# Substitutions in a nanobody designed against 8-oxo-dGTP diphosphatase

Our target was 8-oxo-dGTP diphosphatase from Bacteroidota, with this sequence: MKTIKVVCGIIRNGDKIFIARRRKEKSLGGFWEFPGGKLEDGEDPKDALERELQEELSMEVVVEDYFMTNIHKYSTFTIELIAYHCNFISAAGSSTDHDKSEWIIPSKLSEFNLAPADISIALKFIEVSWGR

The starting nanobody, numbered sequentially like the target and not by an antibody scheme, was: QVQLVESGGGLVQAGGSLRLSCAASGSIFEYAPTGWYRQAPGKQRELVATIAAGGITDYADSVKGRFTISRDNAKNTVYLQMNSLKPEDTAVYYCRHREDFYGDKRDYWGQGTQVTVSS

Predicted complex (target, then binder):
Amino acid sequence: MKTIKVVCGIIRNGDKIFIARRRKEKSLGGFWEFPGGKLEDGEDPKDALERELQEELSMEVVVEDYFMTNIHKYSTFTIELIAYHCNFISAAGSSTDHDKSEWIIPSKLSEFNLAPADISIALKFIEVSWGR
Amino acid sequence: QVQLVESGGGLVQAGGSLRLSCAASGSIFEYAPTGWYRQAPGKQRELVATIAAGGITDYADSVKGRFTISRDNAKNTVYLQMNSLKPEDTAVYYCRHREDFYGDKRDYWGQGTQVTVSS
């Protein structure tokens, strides 16, 4: 079974974080996720995340510390989902892969239908945010 | 190689019903959309119904209220229940499964199944 490496951002703007819903015609369509993209061979993960957020969302961020990696097995591949903290700077457009987005307080993550691979990241983020 | 196999087509009188099945003959990504398209003689292929990963369905206006798309993930099969059939529904019906995961694209089509609705 193939493994796909994906970087994603927990993008913060003040007390809120960004989540986006994948377009229904895409894989995982209708699910919410921490946005990001495929990590290419030899690519630095932080550079990949900056690139993907700019390409997909026209979003500028500062990629900060590593948060966690979730390894999730789907039927035809395994995803290695590598999450980084990000600070939001600006955004200027629509998403190629998403049809909806929200800025939410972290405790609200449990109210969203997250992609299966993103659930563990969200749960851990809520846990560490709650204990602070 | 994944193949999509449609079944359930045939000849039916107007007002009748048919249920089409689309079975995958290999592993497909279960969180990707599947849909039904149809092509009548001399016309362009048109979208009939889709079912997305989260169970969200969409229908062409011409079939709303008459057709229902559904998915059985355990059987790796998508169905199209067609009720109150009209002669205008006569077409070859095609199943399409499209995977688009961070630019990794797969686009599968079935060979089609004929539906003929007589008046």

Every structure and outcome here was computed, and none was measured in an experiment.

## Isoleucine 28 to leucine and tyrosine 31 to lysine

The first design changed two CDR1 residues, isoleucine 28 to leucine and tyrosine 31 to lysine, and was predicted to weaken binding greatly. Originally, the binder's Ile28 hydrogen-bonded through its backbone to the target's Ser75. Tyr31 made a backbone hydrogen bond with the target's Leu28 and rested against that residue, Phe31, Tyr74 and Pro116. After the change, the binder could not be placed reliably. A charged lysine plausibly suited that greasy patch poorly, although we could not separate the two substitutions. The start remained the running best.

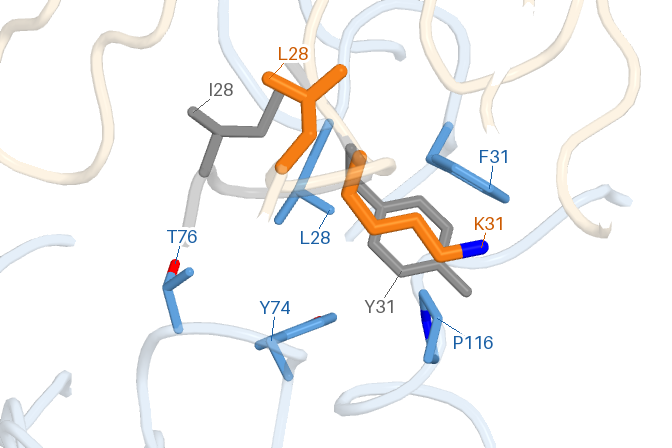
Isoleucine 28 to leucine and tyrosine 31 to lysine, with old side chains in gray, new ones in orange, and the target's Leu28, Phe31, Tyr74, Thr76 and Pro116 in blue. Only one of the repeated predictions is pictured each time, with dashes for its possible hydrogen bonds; the text goes by what most predictions agree on, which may be fewer bonds.

## Phenylalanine 29 to serine and tyrosine 31 to glycine

Changing phenylalanine 29 to serine and tyrosine 31 to glycine came out far behind in the prediction. The binder's Phe29 had lain against the target's Ser27, Leu28, Tyr74 and Phe77, so the two CDR1 rings had flanked Leu28 and Tyr74 together. Serine and glycine offered almost nothing to cover that surface, which probably explained why no dependable pose emerged. Neither was kept.

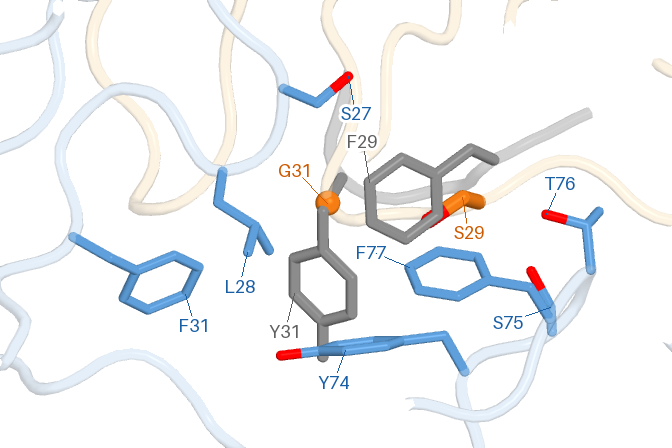
Phenylalanine 29 to serine and tyrosine 31 to glycine, with the target's Ser27, Leu28, Phe31 and Tyr74 through Phe77.

## Phenylalanine 29 to isoleucine and aspartate 58 to asparagine

Next came phenylalanine 29 to isoleucine with aspartate 58 to asparagine, a pair computed to be unfavorable. Isoleucine was still hydrophobic, yet it held none of the ring's contacts consistently. In CDR2, Asp58 had formed a salt bridge with the target's Lys24, which neutral asparagine only grazed. Some contacts appeared elsewhere, but the binder's Tyr31 left the target's Phe31, and its Phe101 left Ile4. Either substitution could have caused the decline, and the start stayed in place.

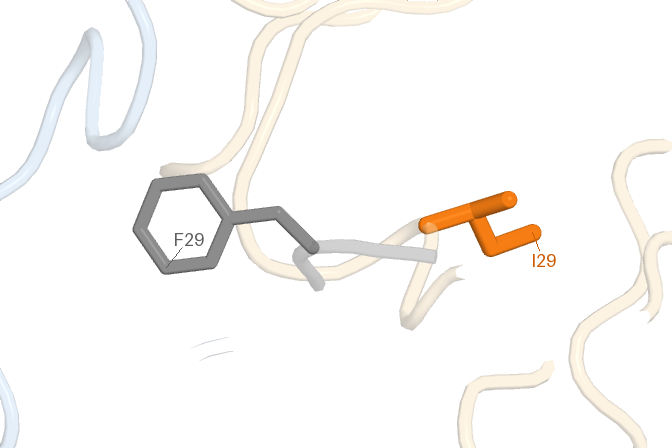
Phenylalanine 29 to isoleucine, with the old binder laid onto the new pose and no target residue near enough to draw.

## Glycine 54 to alanine

Glycine 54 to alanine, in CDR2, was predicted to strengthen binding. Glycine had only brushed the target's Gly29 and Phe31. Alanine settled against Gly30 and Phe31, and its backbone hydrogen-bonded to that of Gly29. The added methyl group seemed to fill a small gap and perhaps steadied the loop. This apparently outweighed losses in CDR3, where Asp100 gave up a salt bridge to the target's Lys26 and a backbone hydrogen bond with Ser27. This design became the running best.

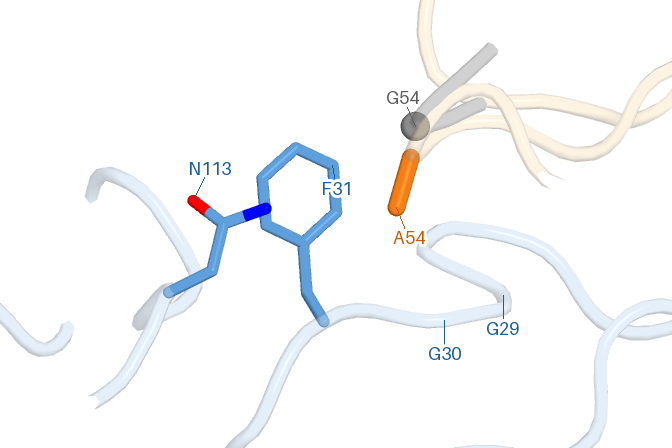
Glycine 54 to alanine, with the target's Gly29, Gly30, Phe31 and Asn113.

## Tyrosine 31 to valine and alanine 52 to tyrosine

The calculation disfavored tyrosine 31 to valine combined with alanine 52 to tyrosine. Valine preserved the backbone bond to the target's Leu28 and still met Leu28 and Tyr74, but no longer reached Phe31 or Pro116. In CDR2, Tyr52 added the target's Glu25 to the Lys24 contact that alanine had made. Meanwhile, the binder's Ile28 lost its bond to Ser75, and Phe29 slipped off the target's Ser27 and Leu28. A loosened CDR1 was a reasonable reading, though either substitution might have contributed. Both were dropped.

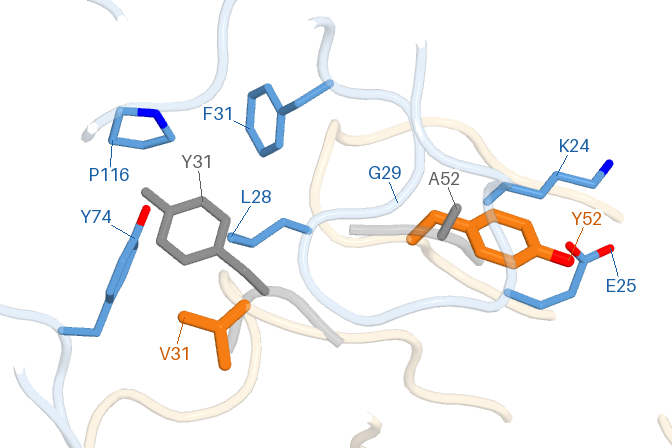
Tyrosine 31 to valine and alanine 52 to tyrosine, with the target's Lys24, Glu25, Leu28, Gly29, Phe31, Tyr74 and Pro116.

## Aspartate 58 to arginine and phenylalanine 101 to arginine

Aspartate 58 to arginine, together with phenylalanine 101 to arginine, was expected to hurt badly, and gave no trustworthy pose. Consider what each had faced. Asp58 had paired with the target's Lys24, which an arginine would tend to repel. Phe101, in CDR3, had nestled among the target's Ile4, Phe77 and Ile79, where a charge would be costly to bury. Either mismatch might have been enough, and the running best stood.

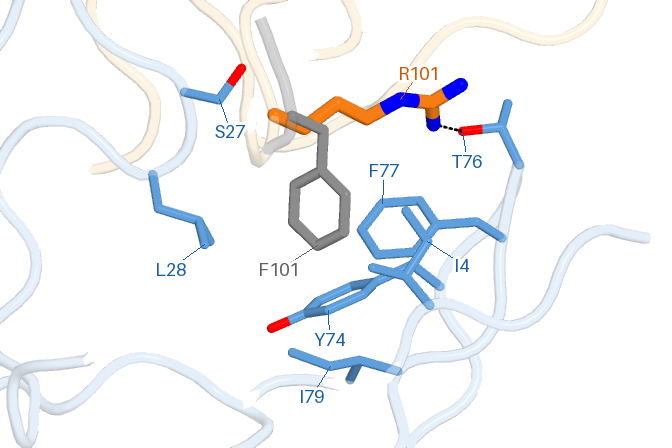
Phenylalanine 101 to arginine, with the target's Ile4, Ser27, Leu28, Tyr74, Thr76, Phe77 and Ile79.

## Phenylalanine 29 to serine and tyrosine 31 to glycine, alongside Ala54

Phenylalanine 29 to serine and tyrosine 31 to glycine returned, now in the binder carrying Ala54, and were computed to be strongly unfavorable. Without the rings that had covered the target's Leu28, Tyr74 and their neighbors, the model again could not settle on a complex. The extra CDR2 contacts evidently could not compensate, and the pair was discarded.

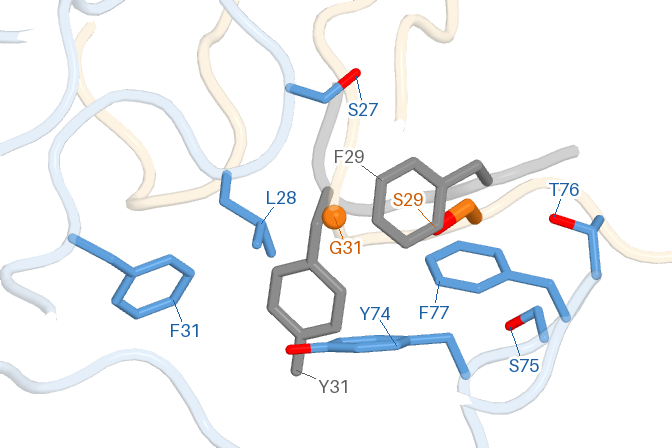
Phenylalanine 29 to serine and tyrosine 31 to glycine, shown near the target's Ser27, Leu28, Phe31 and Tyr74 through Phe77.

## Serine 27 to leucine

Changing the binder's serine 27 to leucine left predicted binding about the same. Serine had skimmed the target's Thr76, and leucine merely skimmed Ser75 and Thr76, suggesting a position at the rim with little to bury. CDR1 contacts did shift: Ile28 and Tyr31 gained the target's Ser75 and Ala32 gained its Ser27, while Phe29 lost Ser27, Leu28 and Tyr74. Those changes may have offset each other. Serine was retained.

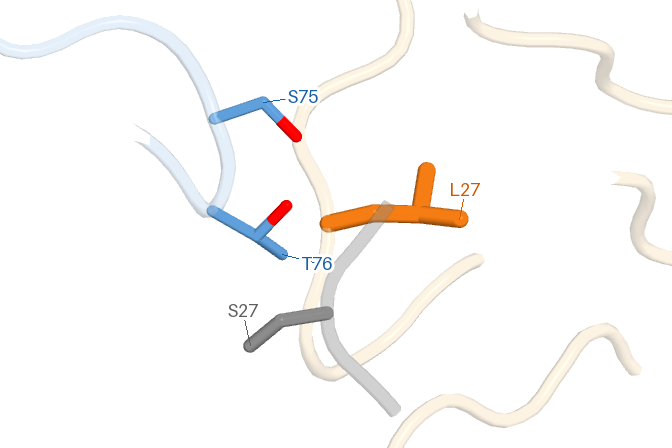
Serine 27 to leucine, with the target's Ser75 and Thr76.

## Alanine 53 to glycine

Alanine 53 to glycine came out ahead in the prediction. The alanine in CDR2 had touched the target's Leu28, Gly29 and Phe31. Glycine traded those contacts for a hydrogen bond between its backbone and that of Gly29, and the binder's Ile56 now reached the target's Lys24. Why would less side chain help? Probably, removing the methyl let the two backbones approach at a better angle. The running best now carried Gly53 and Ala54.

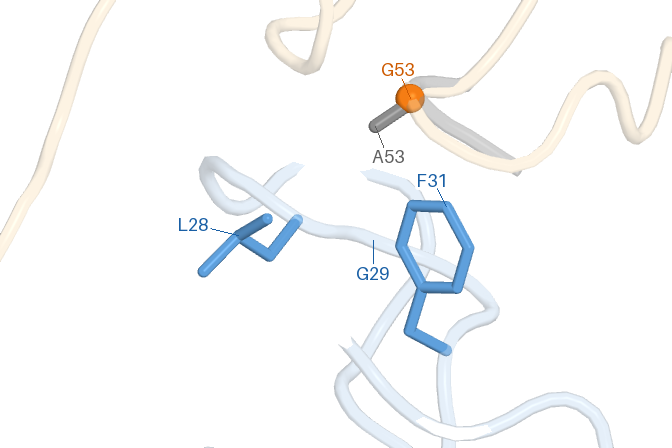
Alanine 53 to glycine, with the target's Leu28, Gly29 and Phe31.

## Alanine 54 to leucine

With alanine 54 changed to leucine, the calculation strongly disfavored the design. Leucine still contacted the target's Gly30 and Phe31, but the backbone bonds from binder positions 53 and 54 to Gly29 both disappeared. The binder's Tyr31 also lost the target's Pro116, and new contacts elsewhere, including a hydrogen bond from Tyr102 to the target's Glu33, did not make up for it. The gap apparently had room for a methyl, while anything as big as leucine pried the backbones apart. Alanine stayed.

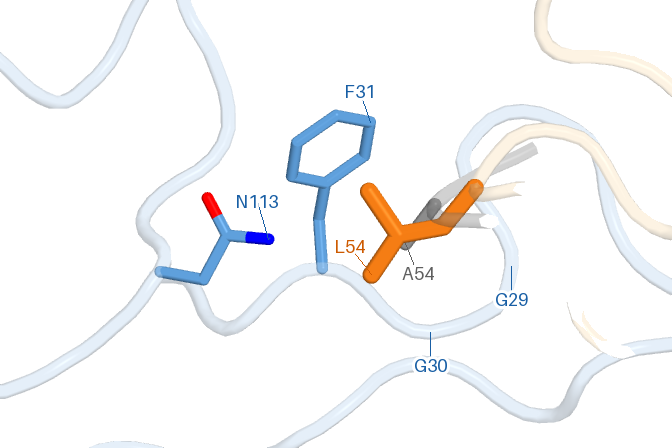
Alanine 54 to leucine, with the target's Gly29, Gly30, Phe31 and Asn113.

## Proline 33 to aspartate and alanine 54 to tryptophan

Proline 33 to aspartate with alanine 54 to tryptophan was predicted to weaken binding severely, leaving the binder's placement uncertain. Pro33, in CDR1, had leaned on the target's Glu25, so aspartate risked bringing like charges together. Tryptophan put still more bulk into the space by the target's Gly29, Gly30 and Phe31. The result fitted our reading of leucine, without isolating either cause. Neither substitution went forward.

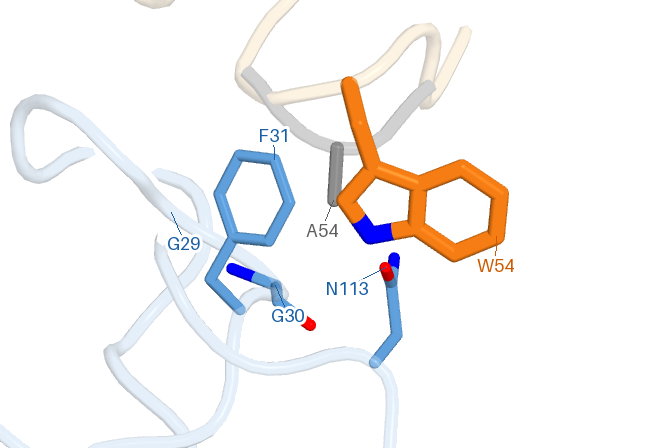
Alanine 54 to tryptophan, with the target's Gly29, Gly30, Phe31 and Asn113.

## Glutamate 30 to histidine and tyrosine 102 to glutamate

Glutamate 30 to histidine and tyrosine 102 to glutamate were together favored by the calculation. In CDR1, Glu30 had hydrogen-bonded to the target's Ser75; histidine bonded to it through the backbone and also lay against it. In CDR3, Tyr102 had contacted the target's Val6 and Lys38, whereas glutamate met Gly37 and Lys38. The binder's Asp100 also drew up against the target's Lys26.

Yet Glu102 sat near the target's acidic Glu52, Glu56 and Asp97, and the binder's Arg106 came near its Lys2. With these like charges, the contacts did not fully explain the gain, and neither substitution could claim it alone. Both entered the running best.

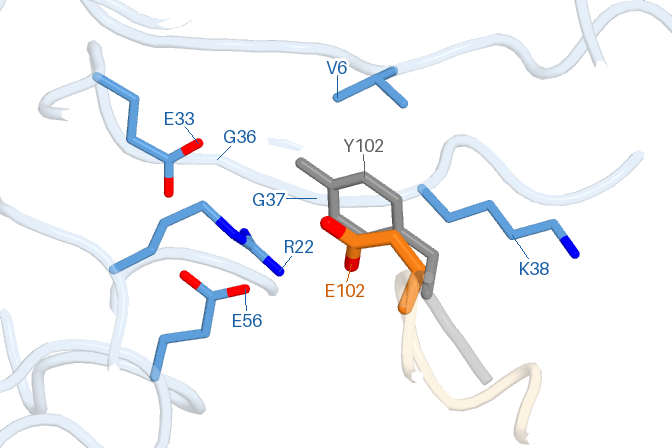
Tyrosine 102 to glutamate, with the target's Val6, Arg22, Glu33, Gly36, Gly37, Lys38 and Glu56.

## Phenylalanine 29 to serine

On its own, phenylalanine 29 to serine was expected to hurt. The ring's contacts with the target's Ser27, Leu28, Tyr74 and Phe77 gave way to glancing ones with Ser75 and Thr76. Here we could assign the cost to position 29, most likely through lost hydrophobic packing. A pose survived this time, with the binder's Tyr31 still present, but phenylalanine was kept.

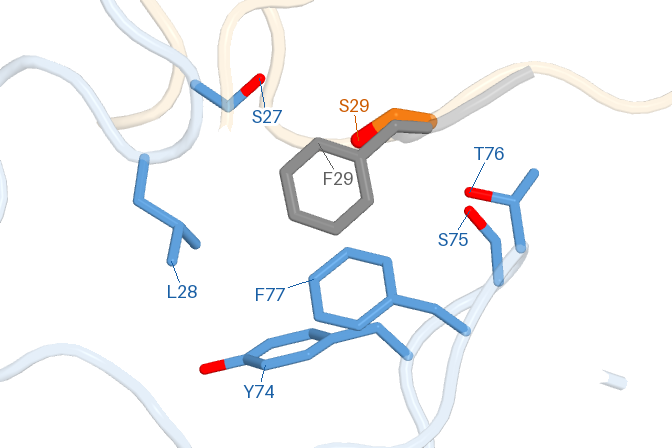
Phenylalanine 29 to serine, with the target's Ser27, Leu28 and Tyr74 through Phe77.

## Serine 27 to glutamine

The binder's serine 27 to glutamine made essentially no difference in the prediction. Where serine had brushed the target's Thr76, glutamine brushed Ser75 and Thr76. A longer polar side chain thus did no more than leucine had, as one would expect at an exposed edge. The running best was unchanged.

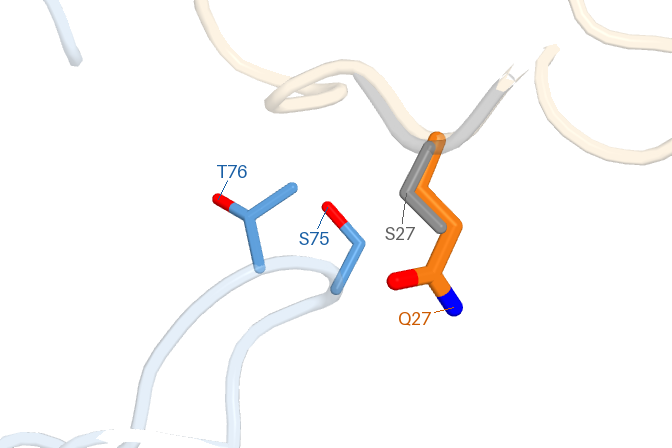
Serine 27 to glutamine, with the target's Ser75 and Thr76.

## Phenylalanine 29 to leucine and glycine 53 to aspartate

Phenylalanine 29 to leucine with glycine 53 to aspartate fell far behind in the prediction, with no credible pose. Leucine lacked the flat ring that had met the target's Tyr74 and Phe77. Aspartate added bulk and charge where the binder's Gly53 had bonded to the backbone of the target's Gly29. Both were plausible liabilities, and both were left behind.

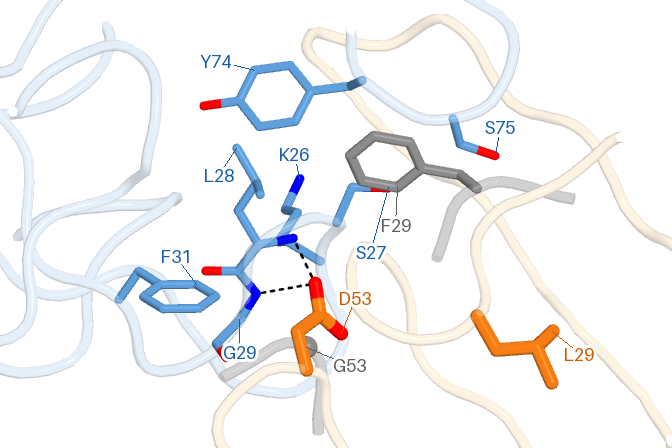
Phenylalanine 29 to leucine and glycine 53 to aspartate, with the target's Lys26 through Gly29, Phe31, Tyr74 and Ser75.

## Glutamate 99 to histidine and aspartate 100 to phenylalanine

In CDR3, glutamate 99 to histidine and aspartate 100 to phenylalanine were computed to be highly unfavorable. Glu99 had made only slight contact with the target's Ser27. Asp100, however, had regained its salt bridge to Lys26 in the running best and hydrogen-bonded to Ser27 through the backbone. The new design had no reliable pose. Losing the aspartate's charge was the likelier cause, though it was not tested alone, and we kept both acids.

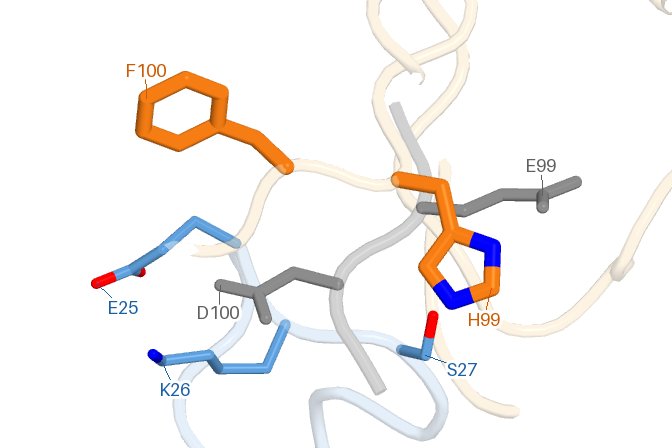
Glutamate 99 to histidine and aspartate 100 to phenylalanine, with the variant laid onto the earlier design's pose beside the target's Glu25, Lys26 and Ser27.

## Phenylalanine 29 to tyrosine

Phenylalanine 29 to tyrosine was predicted to weaken binding sharply. Although only a hydroxyl was added, the ring lost its hold on the target's Ser27, Leu28, Tyr74 and Phe77 and found no lasting replacement. The binder's Glu102 gained a hydrogen bond to the backbone of the target's Lys38 and moved away from Asp97, without rescuing the design. Perhaps the site had neither room nor a partner for the hydroxyl. Phenylalanine remained.

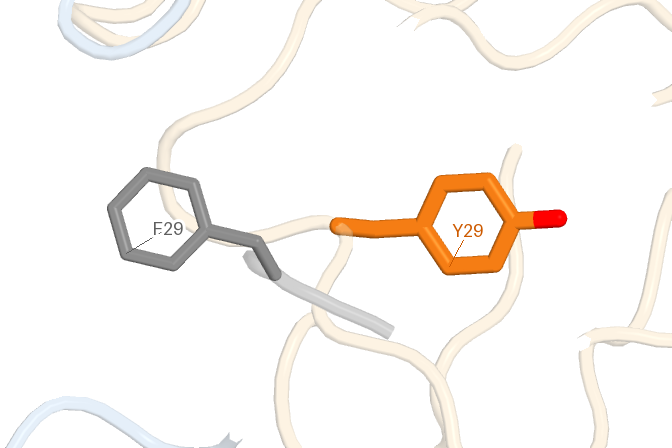
Phenylalanine 29 to tyrosine, with the old binder laid onto the new pose and no target residue close enough to show.

## What the predictions favored for this target

The best design overall carried glutamate 30 to histidine, alanine 53 to glycine, glycine 54 to alanine and tyrosine 102 to glutamate. It came out far ahead of the start in the prediction, with a confidently modelled interface.

Its sequence was: QVQLVESGGGLVQAGGSLRLSCAASGSIFHYAPTGWYRQAPGKQRELVATIAGAGITDYADSVKGRFTISRDNAKNTVYLQMNSLKPEDTAVYYCRHREDFEGDKRDYWGQGTQVTVSS

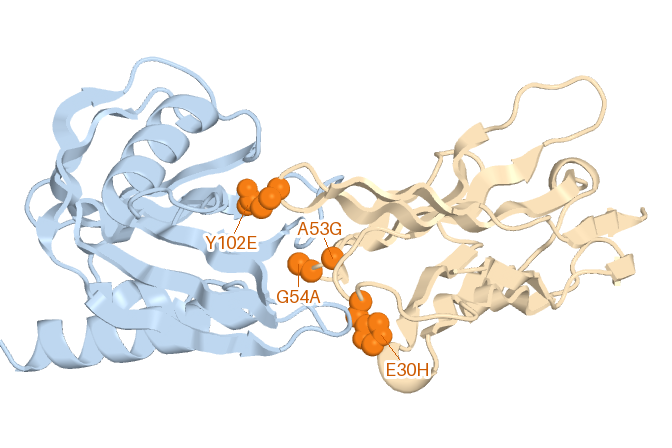
The whole final complex, with the target in pale blue, the binder in pale orange, and side chains that differ from the start as orange spheres.

So what did this target want? The predictions favored aromatic binder residues around the target's Leu28, Tyr74 and Phe77. Phenylalanine was preferred at 29, where even tyrosine was disfavored. Tyr31 and Phe101 also appeared to carry the interface, though they were only ever changed alongside other positions. In CDR2, the calculation favored glycine at 53 and alanine at 54, small enough for both backbones to bond to the target's Gly29.

Around that core, the favored designs kept Asp58 and Asp100 opposite the target's Lys24 and Lys26, and the best one also paired Asp104 with its Lys2. His30 and Glu102 were favored as a pair, while binder position 27 seemed indifferent. The things to avoid, by these predictions, were shrinking or charging the aromatic residues, crowding positions 53 and 54, and giving up the acids that faced the target's lysines.